Q: The target is a monooxygenase from Streptomyces, or possibly one domain of it, and the binder is a nanobody, numbered sequentially along its chain.

Target sequence: MIVMVNTFTLRPDTTAEQFEALFDKVSDLALDHPGYIDHTFVRDQGDPTRYFNVARWENGEEYQNFMKMDAHTAFFPEVIAITEVRPALYEVELEFDESAA

Starting nanobody: EVQLVESGGGQVETGGSLRLSCQASGSTDDIIVSAWFRQRPGKEREFVATILTRKPRTTYGSSVKGRFTISRDNAKSTVYLQMNSLKPEDTAVYYCYALEFVNQSWGQGTQVTVSS

Computed backbone of the complex, before any changes:
Amino acid sequence: MIVMVNTFTLRPDTTAEQFEALFDKVSDLALDHPGYIDHTFVRDQGDPTRYFNVARWENGEEYQNFMKMDAHTAFFPEVIAITEVRPALYEVELEFDESAA
Amino acid sequence: EVQLVESGGGQVETGGSLRLSCQASGSTDDIIVSAWFRQRPGKEREFVATILTRKPRTTYGSSVKGRFTISRDNAKSTVYLQMNSLKPEDTAVYYCYALEFVNQSWGQGTQVTVSS
């Protein structure tokens, strides 16, 4: 399992509503993709121009397949035009199990 | 990782042309999209053009559409920006950009100055 953290910073002329609507469309592509587990899309309360998307994928290969998918890459020009994007890959060091049944 | 080096900047008169080059090195197979941005004096960095790697779809900012052309030479790992019909408002530092699977990279920039 891998964790991808993408940081987005809005460019000066971009509204939160504009970016959130774009991100929602991009997210829909991931929901049924092989290897997708989940994601959490959050906005920094201290700096409302900043967002983080924390996504879990079964492995790097399935994530790379999603990043290469034509329907996904068609959104990249708009994403990079309206935000500064900083992707980062993380390995899972600890994962807490809420309960054993 | 990818390193990007721009070249081709300089001074040109209004109505003139320049061709910028951005040579990529390192893990260039990881590049998903290449782009040019610019920063005009006293302004924020702004989007100029993109080209997708797998299907070379191009997109342009409204102020440069019809005058600038982005292209790519895969054999040389080089992205170009052909700038025609240059105007004084095109004066800026032009930056090459690459988005990768798990990184992004910026070049150091190249100065373009358009004199009247």

A: All structures and outcomes here come from computational prediction, so real binding may differ.

Q: The first round makes two changes to the nanobody, V33A in CDR1 and R57Q in CDR2. V33 rests against the target's F76 and I80, while R57 grazes its A74. What happens?

A: The modelled interaction gets stronger, and this design becomes the reference. A33 only brushes I80, while Q57 hydrogen-bonds to the backbone of A74 and lies against the target's P77. Smaller side chains may fit this helical surface more easily, though either change could be responsible.

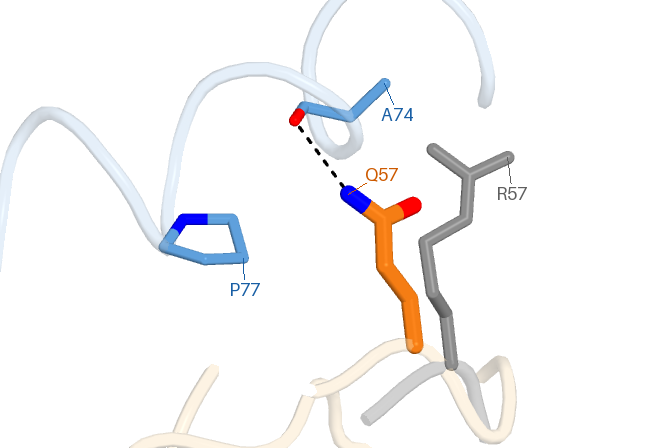
R57Q beside the target's A74 and P77, with the old side chain gray, the new one orange and target residues blue. Dashes in these pictures mark polar contacts in a single prediction; the description keeps to bonds found in a majority of the models.

Q: Next, Q57R gives up the residue bonded to the target's A74, and Y97A in CDR3 trims a ring that contacts its I80. How does that compare?

A: It is predicted to bind worse, so the reference stays. R57 touches A74 and P77 without the hydrogen bond, A97 has no lasting contact, and the nanobody's F37 also leaves I80. Uncovering that hydrophobic residue is a plausible cost, although the arginine may contribute.

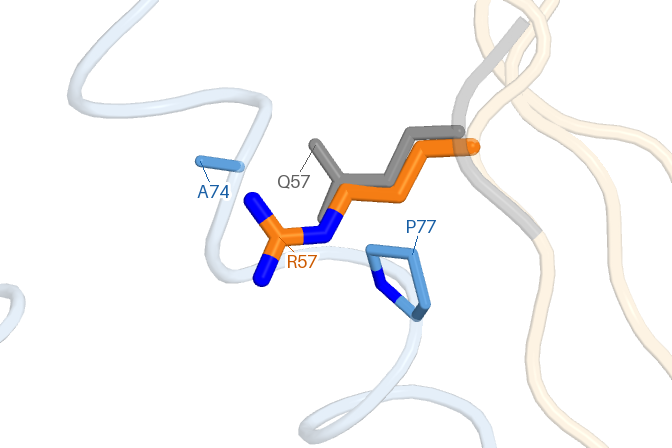
Q57R with the target's A74 and P77.

Q: K55 in CDR2 forms a salt bridge with the target's D70. What does K55H do?

A: Predicted binding is unchanged, and the lysine is kept. Histidine sits against D70 and hydrogen-bonds to it, which suggests that a full positive charge is unnecessary here.

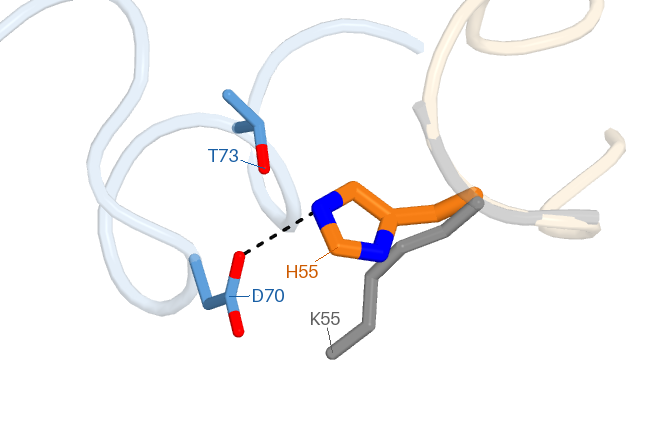
K55H with the target's D70 and T73.

Q: F101 in CDR3 makes a backbone hydrogen bond to the target's Y63 and lies along its Q64, M67 and K68. And F101P?

A: That change is expected to enhance affinity, giving a new reference. Proline loses the hydrogen bond but still meets the other three helix residues. Elsewhere, the nanobody's D30 gains a salt bridge with K68, and its Q104 reaches the target's P87. Proline restricts the backbone, so it may hold CDR3 in a shape that suits this surface.

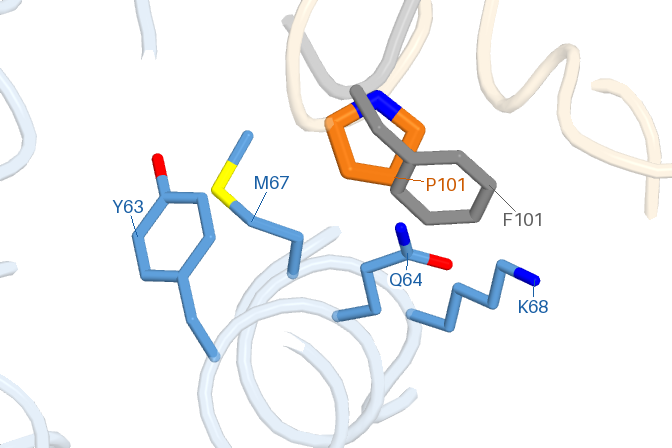
F101P with the target's Y63, Q64, M67 and K68.

Q: What about Q57I, replacing the glutamine that touches the target's P77 and bonds to its A74 backbone?

A: The design is predicted to bind about as well, and Q57 stays. Isoleucine cannot make that side-chain hydrogen bond and only skims P77. The bond therefore seems dispensable, which points more toward Y97A as the cause of the second round's loss.

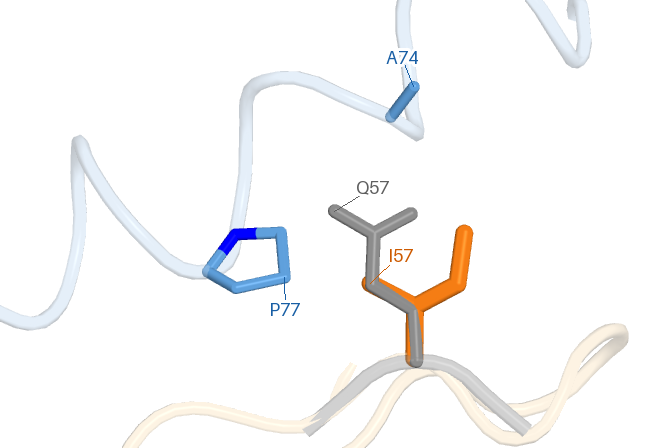
Q57I with the target's A74 and P77.

Q: Now P101I comes with Q104W, both in CDR3. The proline contacts the target's Q64, M67 and K68, and the glutamine its R86 and P87. What follows?

A: Predicted binding holds level, and neither is adopted. I101 retains Q64 and M67, while W104 has the same partners as glutamine. The nanobody's L99 gains the target's V85, but the D30 salt bridge disappears. Both substitutions may be tolerated, or their effects may cancel.

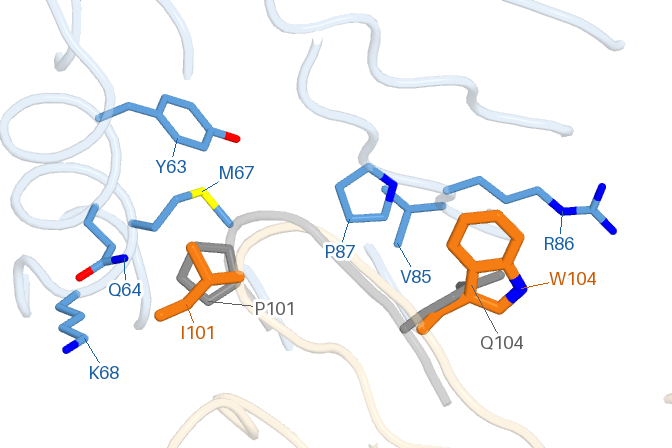
P101I and Q104W with the target's Y63, Q64, M67, K68, V85, R86 and P87.

Q: I32 in CDR1 leans on the target's F76, and K55 pairs with its D70. How do I32S and K55Y fare together?

A: The modelled interaction gets weaker, and both are dropped. S32 still touches F76, and Y55 hydrogen-bonds to D70 in place of the salt bridge. Since histidine was tolerated at 55, a small polar serine against the aromatic F76 is a likely problem, but tyrosine's bulk could matter too.

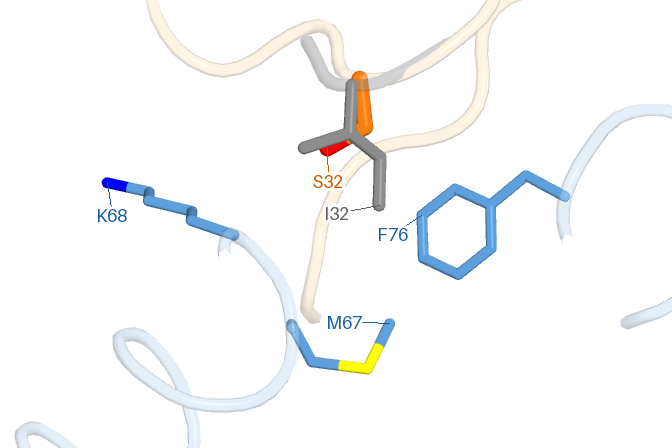
I32S with the target's M67, K68 and F76.

Q: Then come I32L, again at the contact with the target's F76, and V102W in CDR3, where valine meets its M4, Y63 and L89. What is the result?

A: Predicted affinity stays about the same, as does the reference. L32 adds the target's M67 and K68, and W102 adds its G60 and Q64. However, the nanobody's D30 and P101 lose K68, and its L99 loses I80. The larger footprint may simply trade some contacts for others.

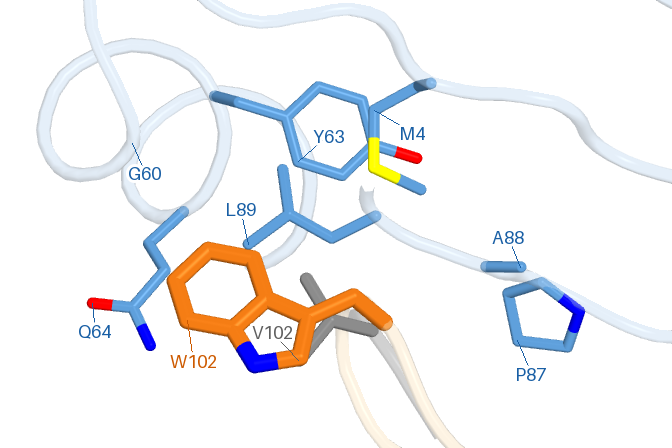
V102W with the target's M4, G60, Y63, Q64, P87, A88 and L89.

Q: Q104 lies against the target's R86 and P87. What does Q104E do?

A: It leaves predicted binding unchanged and is not kept. Glutamate touches the same residues, and although it is negatively charged beside an arginine, no salt bridge appears.

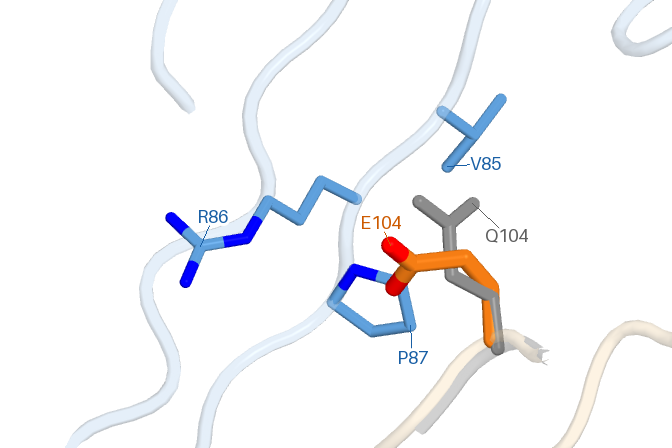
Q104E with the target's V85, R86 and P87.

Q: A35 in CDR1 only grazes the target's I80, while P101 rests on its Q64, M67 and K68. How about A35V with P101N?

A: Predicted binding is much weaker, so the reference stands. V35 makes fuller contact with I80, but the nanobody's F37 loses it. N101 merely brushes its surroundings, and the D30 salt bridge goes. Crowding near I80, a looser CDR3 or both could explain this.

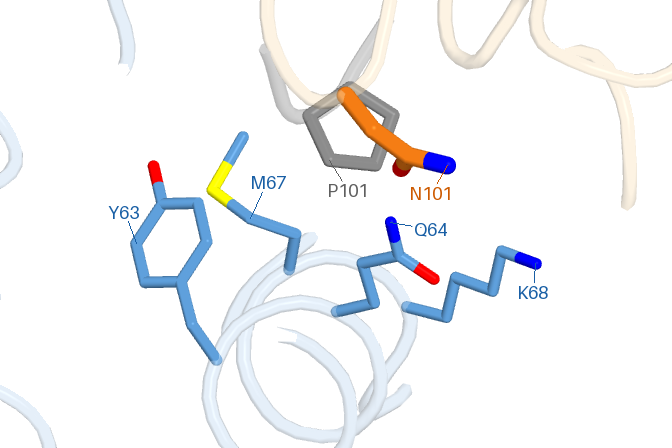
P101N with the target's Y63, Q64, M67 and K68.

Q: And A35L with P101R, replacing that same alanine near the target's I80 and proline on its helix?

A: This pair is expected to reduce affinity sharply and is discarded. The prediction finds no reliable placement for the nanobody, so contacts cannot explain the result. Leucine might be too large, or arginine unwelcome near the target's positively charged K68.

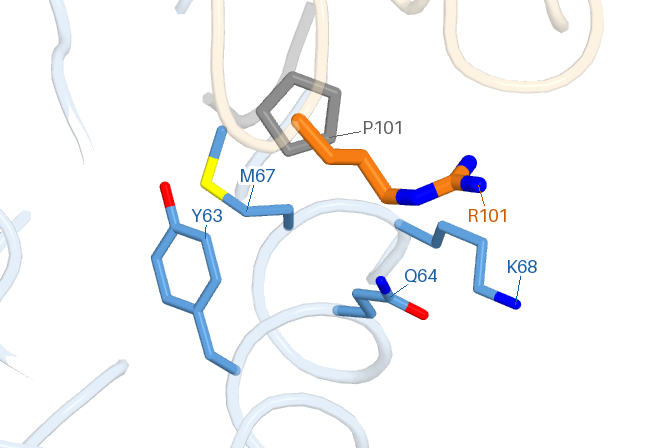
P101R with the target's Y63, Q64, M67 and K68.

Q: A33 lightly touches the target's I80. What if A33Y is combined with P101S, at the contact with its Q64, M67 and K68?

A: The design is predicted to bind far worse, and neither change survives. Y33 reaches the target's F76 and I80, and S101 keeps Q64 and M67, but the nanobody's F37 loses I80 and its Q57 loses A74. Like the previous two rounds, this one enlarges a CDR1 alanine while putting a polar residue at 101, so the two effects cannot be separated.

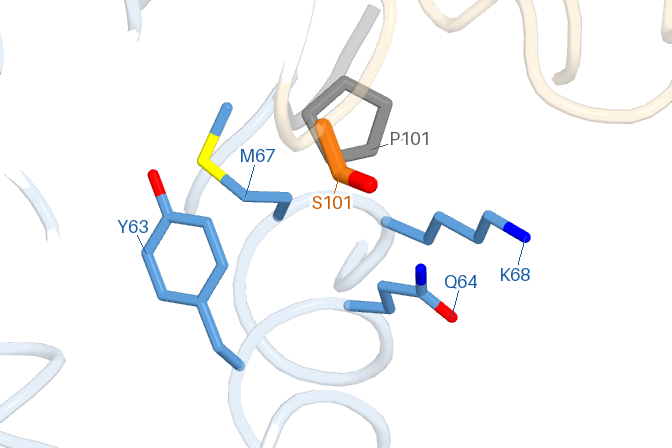
P101S with the target's Y63, Q64, M67 and K68.

Q: R54 in CDR2 makes only glancing contact with the target's K68. What about R54N?

A: The modelled interaction is about as strong as before, and R54 remains. Asparagine has no persistent target contact, while the nanobody's R45 gains a salt bridge with the target's E84. Position 54 appears peripheral.

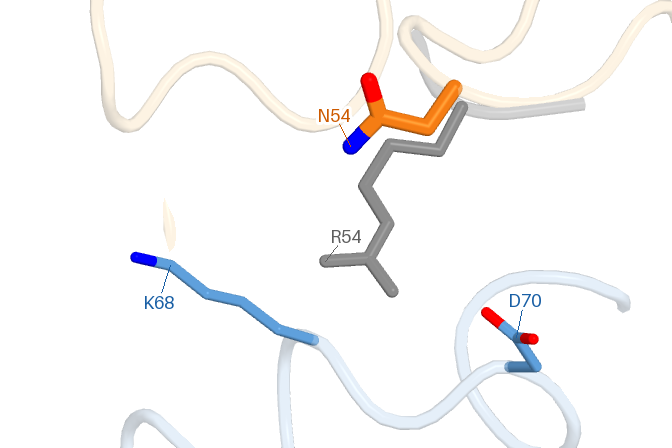
R54N with the target's K68 and D70.

Q: D30G removes CDR1's salt bridge to the target's K68, and L52H replaces a CDR2 leucine lying on its T73 and P77. How does that go?

A: Predicted binding is reduced, so both are set aside. G30 makes no stable contact. H52 keeps both partners and hydrogen-bonds to T73 and its backbone, while the nanobody's K55 swaps its salt bridge for a bond to the target's D70 backbone. The D30 bridge has vanished before without a net cost, so a polar ring at 52 or glycine's flexibility may matter more.

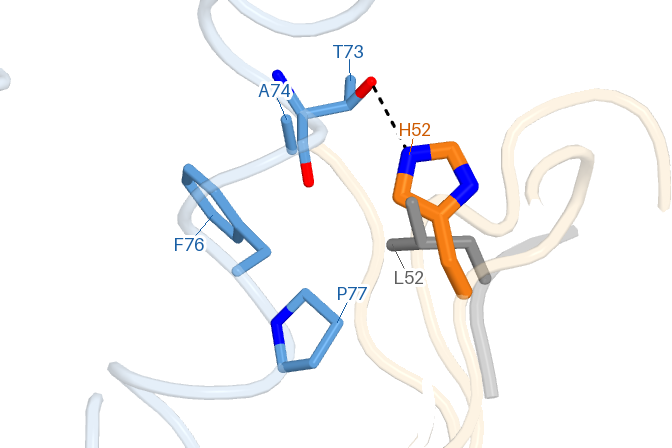
L52H with the target's T73, A74, F76 and P77.

Q: What happens when V102A shortens the valine that contacts the target's M4, Y63 and L89?

A: Predicted binding is essentially unchanged, and valine stays. Alanine only skims the target's M4, P87, A88 and L89, suggesting that close packing here contributes little.

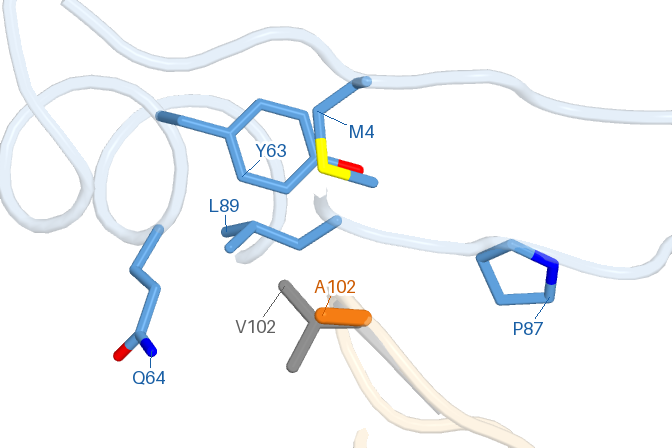
V102A with the target's M4, Y63, Q64, P87 and L89.

Q: And K55R, at the salt bridge to the target's D70?

A: No real change in affinity is expected, and the reference keeps lysine. Arginine just brushes D70 and the target's A74 without forming the bridge, another sign that this pairing is optional.

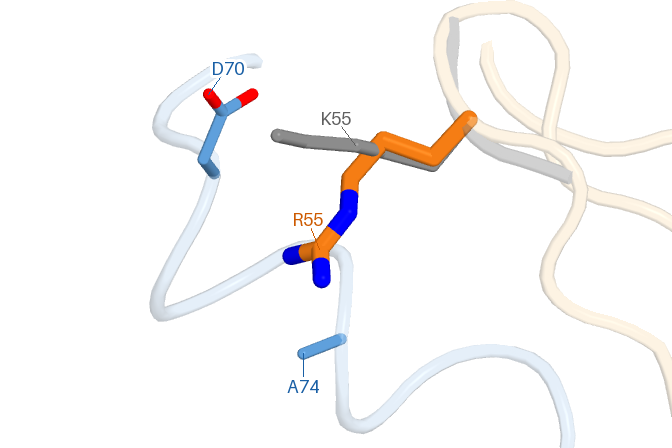
K55R with the target's D70 and A74.

Q: In CDR3, Y97 contacts the target's I80 and E100 grazes its P87. What do Y97F and E100L do?

A: Predicted binding is improved, and this becomes the reference. F97 stays on I80, L100 lightly touches the target's M67 and P87, and the nanobody's L99 gains the target's F76. Removing a hydroxyl and a charge may make this hydrophobic patch easier to bury, though neither change is tested alone.

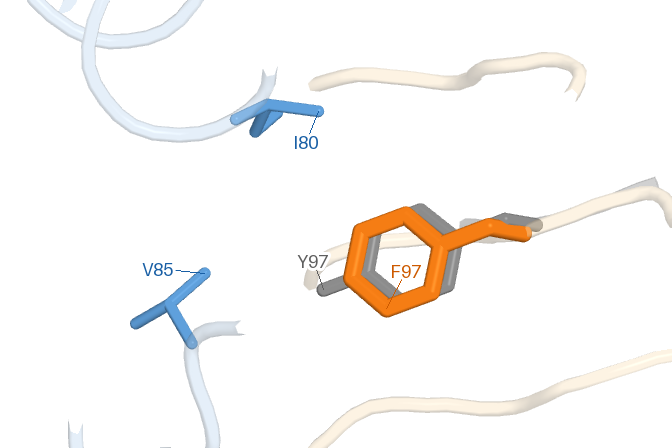
Y97F with the target's I80 and V85.

Q: On this reference, Q104 still meets the target's R86 and P87. How does Q104E fare here?

A: The modelled interaction is no stronger or weaker, so glutamine is retained. E104 touches R86 but loses P87, and again forms no salt bridge that might reward its charge.

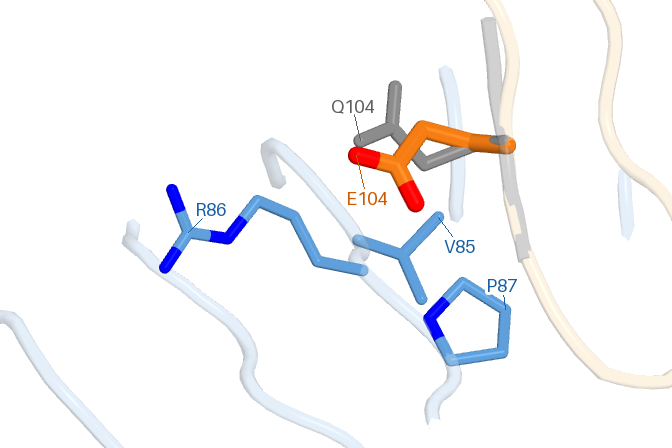
Q104E in this design, with the target's V85, R86 and P87.

Q: Which design is best overall?

A: The one carrying V33A, R57Q, Y97F, E100L and F101P. It is predicted to bind far better than the starting nanobody, with a confidently modelled interface.

Final sequence: EVQLVESGGGQVETGGSLRLSCQASGSTDDIIASAWFRQRPGKEREFVATILTRKPQTTYGSSVKGRFTISRDNAKSTVYLQMNSLKPEDTAVYYCFALLPVNQSWGQGTQVTVSS

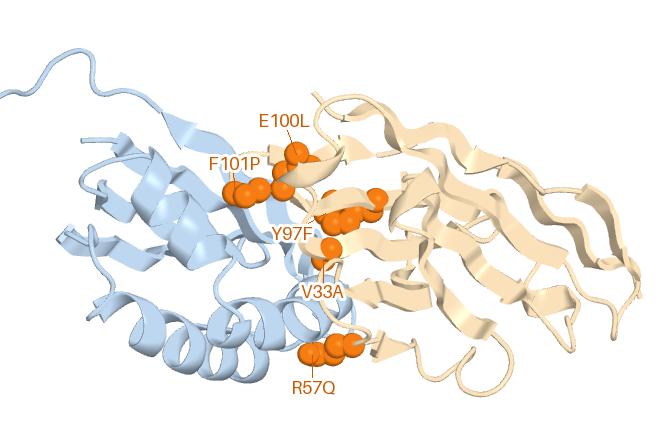
The final complex, with the target pale blue, the binder pale orange and side chains that differ from the start as orange spheres.

Q: So what does this target want from a binder?

A: The predictions favor hydrophobic cover over the target's helical F76, P77, I80 and A81. The nanobody supplies it with aliphatic side chains at 32, 52 and 99 and aromatic rings at 37, 47 and 97. They also favor proline at 101, against the target's Q64 and M67, the only change that helps when tested alone. Isoleucine there is tolerated alongside Q104W. The best design also has alanines at 33 and 35 and leucine at 100.

Nanobody positions 54, 55, 57, 102 and 104 accept some variety, and individual polar bonds or extra contacts often make little predicted difference. The combinations to avoid are larger residues at 33 or 35 with a polar one at 101. Designs that lose the ring at 97 or turn 32 or 52 polar are also predicted to bind worse, though each of those changes comes with a second that may share the blame.